# Editing a nanobody against a ribosomal subunit interface protein

The target was a ribosomal subunit interface protein from Planctomycetota: MELHIQTRRVNLDEATRELVERRFMFALDQFDGFVMNVDVILEDVNGPRGGVDKHCRVLASLRGGKYVKIEDQDADLISVVNRAADRLSQVVARELDRKRDKKGAHSSGSFAEEQQPE

The starting binder was a nanobody (VHH): QVQLQESGGGLVQAGGSLRLSCAASERISSDYSVGWFRQGPGKEREFAAAILWSDGSTYYADSVKGRFTISRDNDKNTVYLQMNSLKPDDTAVYYCAALDFPSPPFLAVSSLYDYWGQGTQVTVSS

Folding the sequences together gives this model.
Amino acid sequence: MELHIQTRRVNLDEATRELVERRFMFALDQFDGFVMNVDVILEDVNGPRGGVDKHCRVLASLRGGKYVKIEDQDADLISVVNRAADRLSQVVARELDRKRDKKGAHSSGSFAEEQQPE
Amino acid sequence: QVQLQESGGGLVQAGGSLRLSCAASERISSDYSVGWFRQGPGKEREFAAAILWSDGSTYYADSVKGRFTISRDNDKNTVYLQMNSLKPDDTAVYYCAALDFPSPPFLAVSSLYDYWGQGTQVTVSS
Repeated sequence: MELHIQTRRVNLDEATRELVERRFMFALDQFDGFVMNVDVILEDVNGPRGGVDKHCRVLASLRGGKYVKIEDQDADLISVVNRAADRLSQVVARELDRKRDKKGAHSSGSFAEEQQPE
Repeated sequence: QVQLQESGGGLVQAGGSLRLSCAASERISSDYSVGWFRQGPGKEREFAAAILWSDGSTYYADSVKGRFTISRDNDKNTVYLQMNSLKPDDTAVYYCAALDFPSPPFLAVSSLYDYWGQGTQVTVSS
């Protein structure tokens, strides 16, 4: 799995960058090679204006040609990262379960995780 | 928010050339990639070419490789698609699109692109 973290108008010191990397690696560890590429973009949309202004976007590629997009916002950077990582893990878990159940197509009864409205 | 406007479409004979332009409403940062997608009659939208704004790297679908060239003009905030040796199968509506990630594995995936132009028709007659 390749993980790339990009930032726009957000200062990540080395410790915070390592925290973000570990959080996504930990969220995806259980999927053992099912997740191929992960791009994480962190940005401060409003900058000094304040408000709900930390944006996290995650793009992931899965084996079998599927793609996942998660977008989330929060006033707190770590909160948005944790929620995005959890949401990504849930979507990937459902996609892995769907792949295991392909003959039964609807045995898990799930669709891909819904993006939070923002 | 980036707004994109395509231009340069039209009717051209097979073997001919055409240059498409995609103008962005605001300066494109080093984090964007710009791509061209096309949709022929009764077909799904397909990737044609992309350019990574950060280093100018270019990527092409096999169907256009060697015939199409994507390029950019940073000062004009514009991306070009030079199309040579055009074939009737190149007939399509051509869309430019922008994606806020520089990573190559995602550049050909239309469902991931955030900003889209309105499209410009290219018709190649035999």

The site lay mainly across the target's strands, where I41, L59 and Y67 offered nonpolar surface among polar Q6 and N37, acidic D39, and basic R8, R57 and K69. The nanobody engaged it chiefly through CDR3, its third binding loop. Residue numbers ran sequentially along each chain, not by an antibody convention. All structures and changes in binding came from prediction, not experiment.

Each design was made from, and compared with, the best so far, called the incumbent.

## S33A, S57K and F101P

Binder S33 in CDR1 and S57 in CDR2 had no steady contact with the target, while F101 in CDR3 rested against target I41. The calculation favored this design, which became the incumbent.

P101 touched target R8 as well as I41, and its neighbor P102 gained a backbone hydrogen bond to target Q6. A33 and K57 made no lasting contact. Proline may have stiffened the loop in a useful shape, although no single edit could be credited.

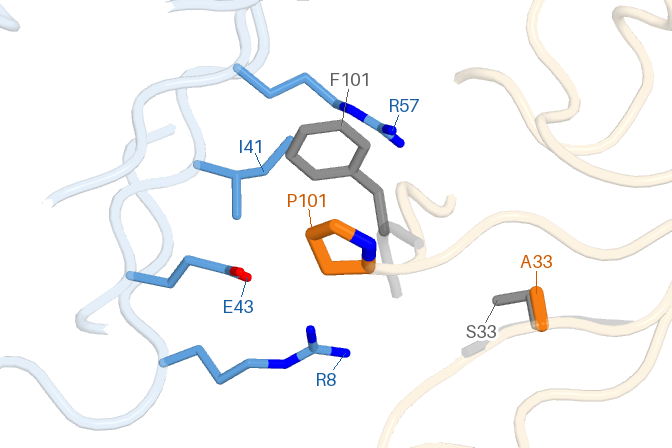
F101P and S33A near target R8, I41, E43 and R57, with the old binder overlaid on the new pose, old side chains gray, new ones orange and target residues blue. The close-ups each come from a single predicted structure, whose polar contacts are dashed; a bond that most other predictions lack is treated as absent in the text.

## S111P

In CDR3, S111 had no regular partner on the target. Proline was neither favored nor disfavored by the calculation, and the incumbent stayed.

P111 reached target F111, but binder L112 lost its backbone hydrogen bond to target K69. Gain and loss may have cancelled.

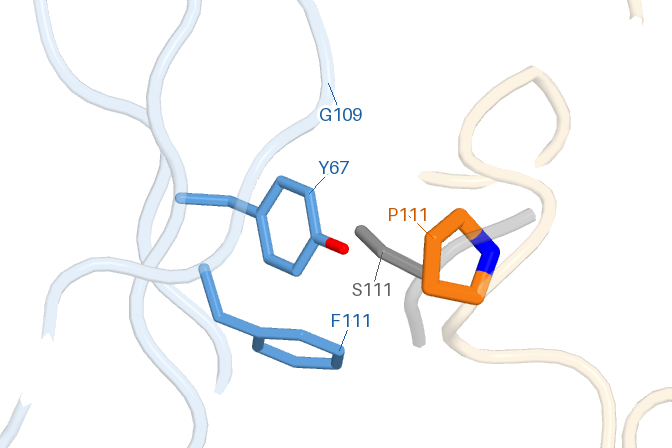
S111P beside target Y67, G109 and F111.

## P101T and L112A

Binder P101 lay against target R8 and I41, while L112 touched target L59, Y67 and K69. The pair of edits was strongly disfavored and was dropped.

T101 kept only I41, and A112 kept only L59, also losing the backbone bond to K69. Shortening the leucine probably uncovered nonpolar surface, while removing proline may have loosened the loop.

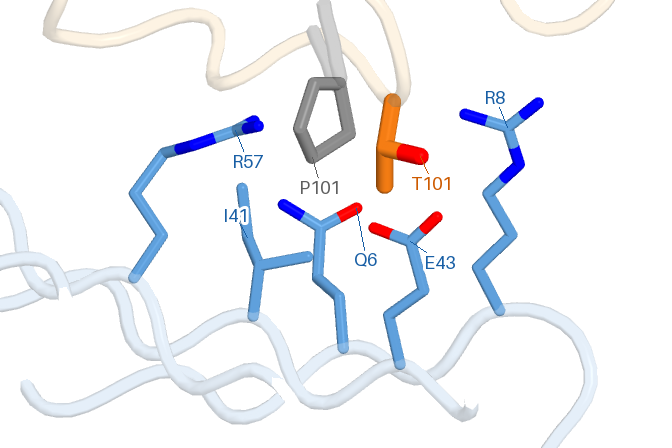
P101T among target Q6, R8, I41 and R57.

## F106T and V109D

In CDR3, F106 nestled among target N37, D39, L59, A60, S61 and Y67, and V109 also leaned on Y67. The calculation strongly disfavored the replacements, leaving the incumbent in place.

No reliable binding pose emerged. Threonine presumably could not fill the ring's space, and aspartate would have put a charge against Y67, but the effects could not be separated.

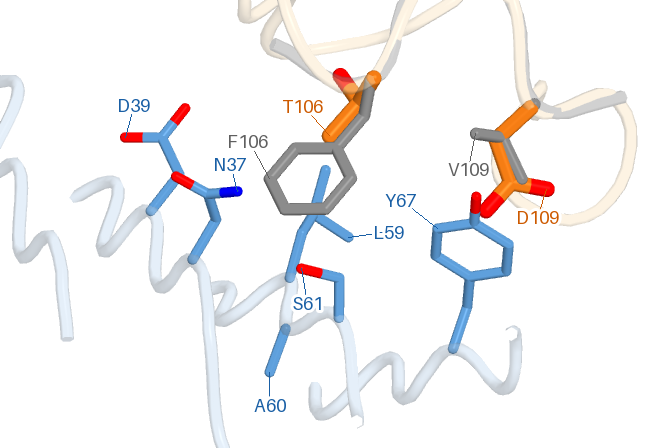
F106T and V109D overlaid on the incumbent's pose, near target N37, D39, L59 and Y67.

## P102L

Binder P102 formed a backbone hydrogen bond to target Q6. Leucine was heavily disfavored, so proline remained.

The variant could not be placed on the target with confidence. Since leucine could in principle make the same backbone bond, proline's contribution was probably to constrain the loop.

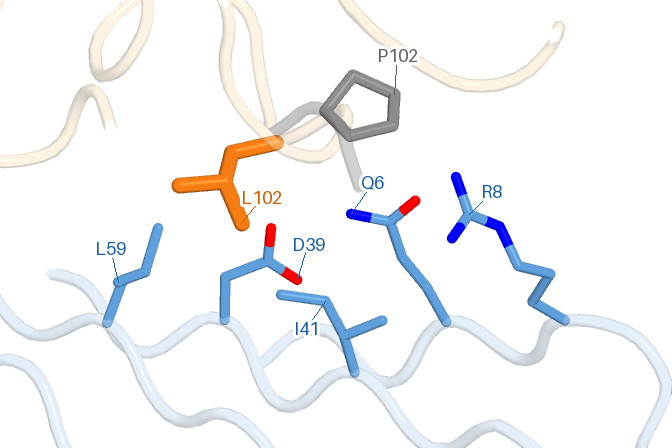
P102L overlaid on the incumbent's pose, near target Q6, R8, D39 and I41.

## F106Y

This edit added a hydroxyl to the binder ring lying against target N37, D39, L59 to S61, and Y67. The calculation disfavored it by a wide margin, and phenylalanine was retained.

The pose again became uncertain. The site may have lacked room for the hydroxyl, or a partner positioned to repay the cost of burying it.

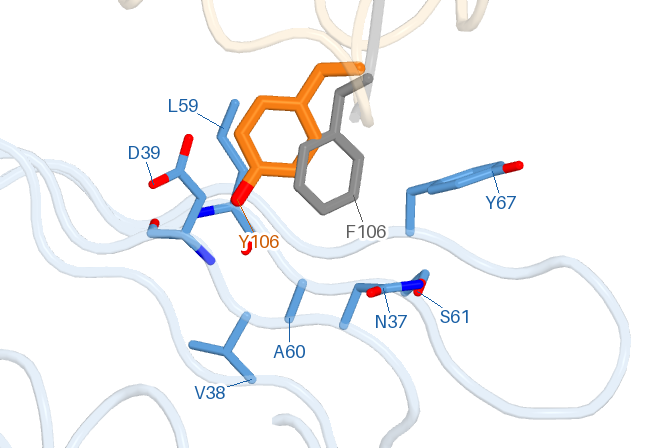
F106Y overlaid on the incumbent's pose, among target N37, D39, L59, S61 and Y67.

## S29D and D100E

S29 in CDR1 was hydrogen-bonded to target R8. D100 in CDR3 formed a salt bridge with that arginine and a backbone hydrogen bond to target R57. The design was disfavored and set aside.

D29 made no steady contact, E100 only grazed the arginines, and binder L112 lost its hold on target Y67 and K69. Extra negative charge might seem suited to arginines, but side-chain length and placement apparently mattered more.

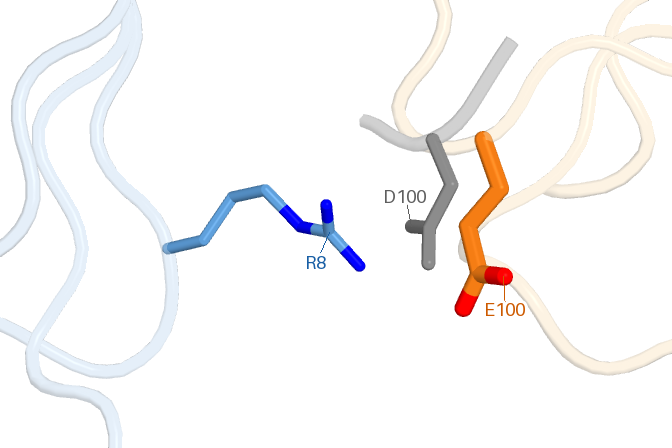
D100E beside target R8.

## V109A and S111P

Binder V109 rested on target Y67, whereas S111 had no steady partner. This combination was favored by the calculation and became the incumbent.

Both A109 and P111 lay against Y67. Because S111P alone had made little difference, the gain appeared to need V109A, either in itself or together with proline. The smaller alanine perhaps let the proline settle against the tyrosine.

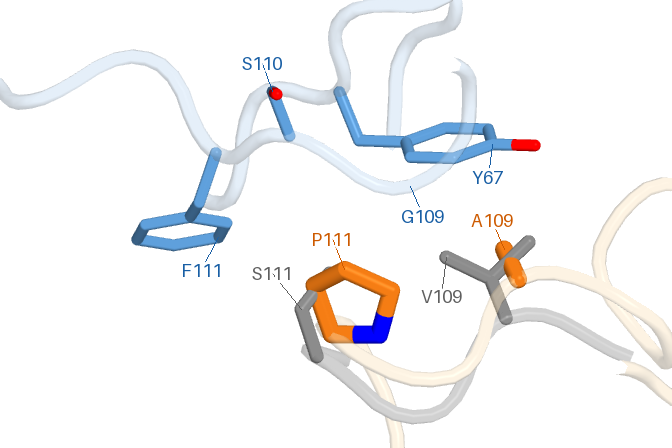
V109A and S111P beside target Y67, G109, S110 and F111.

## D31G

In CDR1, D31 shared a backbone hydrogen bond with target R8. The calculation disfavored glycine, and aspartate stayed.

G31 had no persistent contact. Greater flexibility may have unsettled the bond, and the edit also removed a negative charge near the arginine.

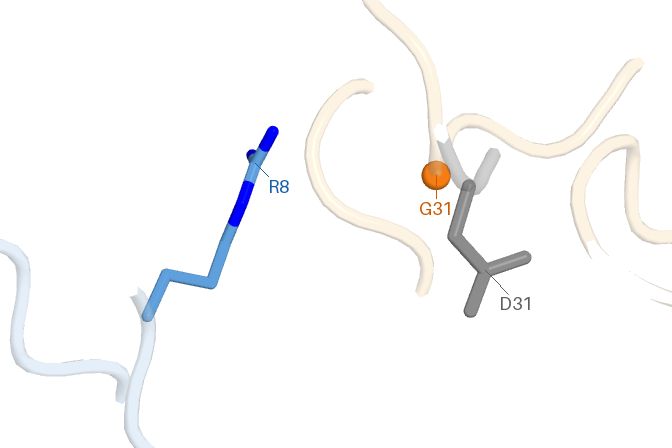
D31G beside target R8.

## P101Y

Binder P101 sat against target R8 and I41. Tyrosine was disfavored and was not carried forward.

Y101 touched target Q6 and I41, but the backbone bonds from binder D31 to target R8 and from binder P102 to target Q6 disappeared. Binder P111 also left target Y67. These scattered losses suggested that the compact proline helped position other parts of the interface.

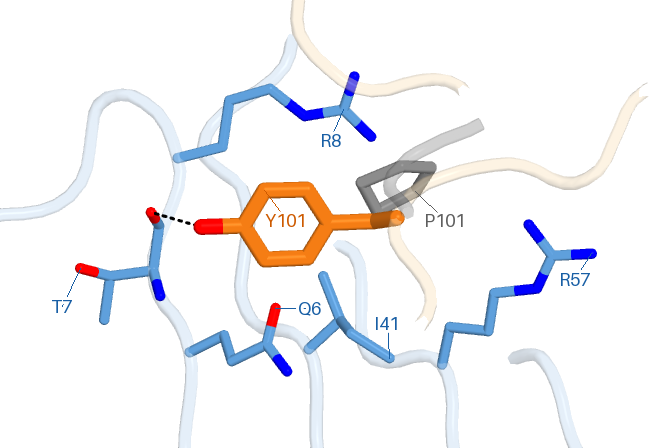
P101Y among target Q6, R8, I41 and R57.

## P102N, Y113F and D114S

Within CDR3, P102 bonded through the backbone to target Q6, Y113 brushed target K69, and D114 formed salt bridges with target R57 and K69. The calculation strongly disfavored this design, so the incumbent stood.

There was no dependable pose to inspect. Losing D114's charge was a plausible cause, but so was losing P102, whose replacement by leucine had been costly on its own.

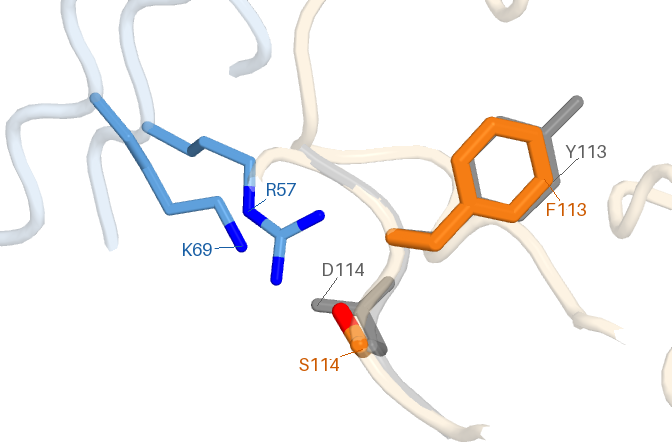
D114S and Y113F overlaid on the incumbent's pose, beside target R57 and K69.

## P105L

P105 in CDR3 made only glancing contact with target N37. Leucine was favored, giving a new incumbent.

L105 lay against target H4 and D39, and binder P101 gained contact with target R57. The longer nonpolar side chain probably covered strand surface beyond proline's reach.

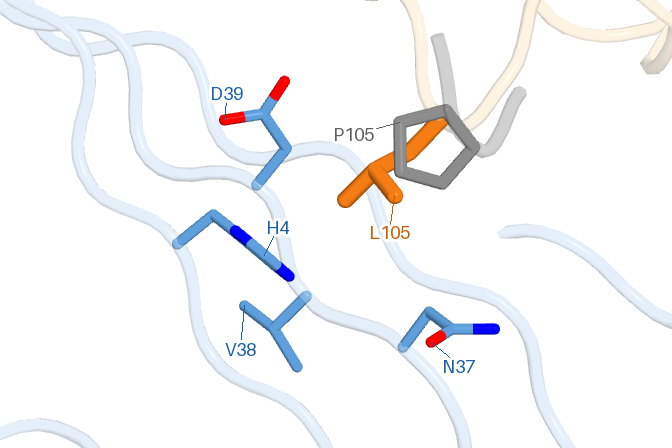
P105L near target H4, N37, V38 and D39.

## L99E, D100E and A109I

In CDR3, L99 skimmed target R57, D100 shared a backbone hydrogen bond with it, and A109 touched target Y67. Together the edits were strongly disfavored, and none was kept.

With no trustworthy pose, contacts could not explain the result. D100E had appeared in another disfavored design, and isoleucine may have crowded Y67, but neither was tested alone.

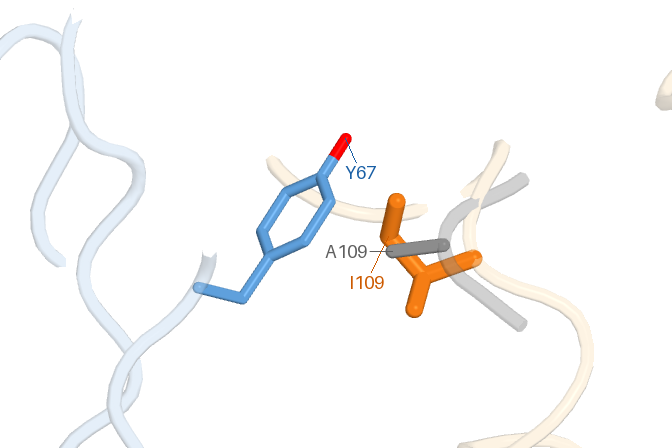
A109I beside target Y67.

## F106W

Binder F106 still occupied the patch formed by target N37, D39, L59 to S61, and Y67. Tryptophan was sharply disfavored by the calculation, and the incumbent remained.

W106 touched the same residues and added a hydrogen bond to D39. However, the pose shifted, and binder P102 and S103 lost their hydrogen bonds to target Q6 and D39, respectively. The larger ring apparently fitted only by displacing the loop.

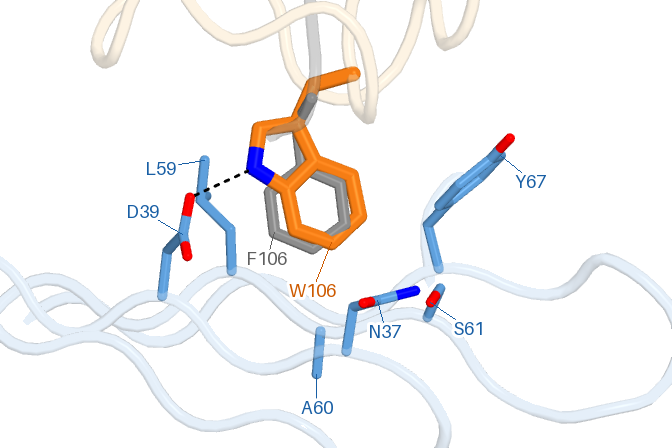
F106W among target N37, D39, L59, S61 and Y67.

## P101G, L105P and P111S

Binder P101 contacted target I41 and R57, L105 met target H4 and D39, and P111 rested on target Y67, S110 and F111. The calculation disfavored these edits, and they were discarded.

G101 made a backbone hydrogen bond to target Q6, while binder P102 lost its own. P105 touched only target N37, and S111 scarcely reached Y67. Reduced packing and a more flexible loop were the likely costs.

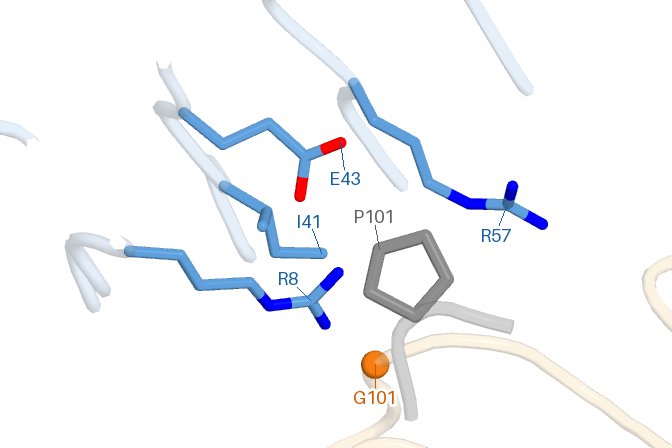
P101G near target R8, I41, E43 and R57.

## The resulting design

The best design overall was the incumbent established by P105L, carrying S33A, S57K, F101P, P105L, V109A and S111P. The calculation strongly favored it over the starting nanobody, and its interface was predicted with confidence.

Its sequence was: QVQLQESGGGLVQAGGSLRLSCAASERISSDYAVGWFRQGPGKEREFAAAILWSDGKTYYADSVKGRFTISRDNDKNTVYLQMNSLKPDDTAVYYCAALDPPSPLFLAASPLYDYWGQGTQVTVSS

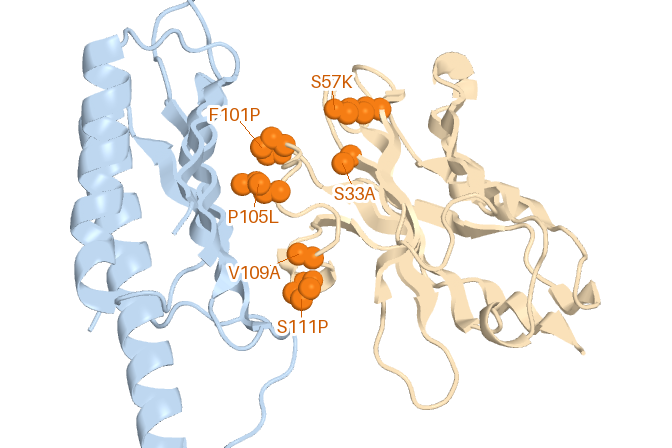
The whole final complex, with the target pale blue, the binder pale orange and side chains that differ from the start as orange spheres.

## What the target wanted from a binder

The predictions favored an interface carried by CDR3, with phenylalanine at 106 against the patch around target L59 and Y67. Around it they favored nonpolar side chains of particular sizes: leucine at 105 reaching target H4, leucine at 112 on target L59, and a small alanine at 109 paired with proline at 111 against target Y67. Prolines at 101 and 102 were preferred, probably for the loop shape they imposed.

The favored designs also preserved their polar residues: D31 near target R8, D100 by target R57, S103 bonded to target D39, and D114 paired with target R57 and K69.

The predictions argued against enlarging F106 or adding a hydroxyl to it, replacing P101 or P102, and putting glycine at 31. Less certainly, because the edits came in groups, they argued against lengthening D100, trimming L112, neutralizing D114, and placing a bulky or charged side chain at 109.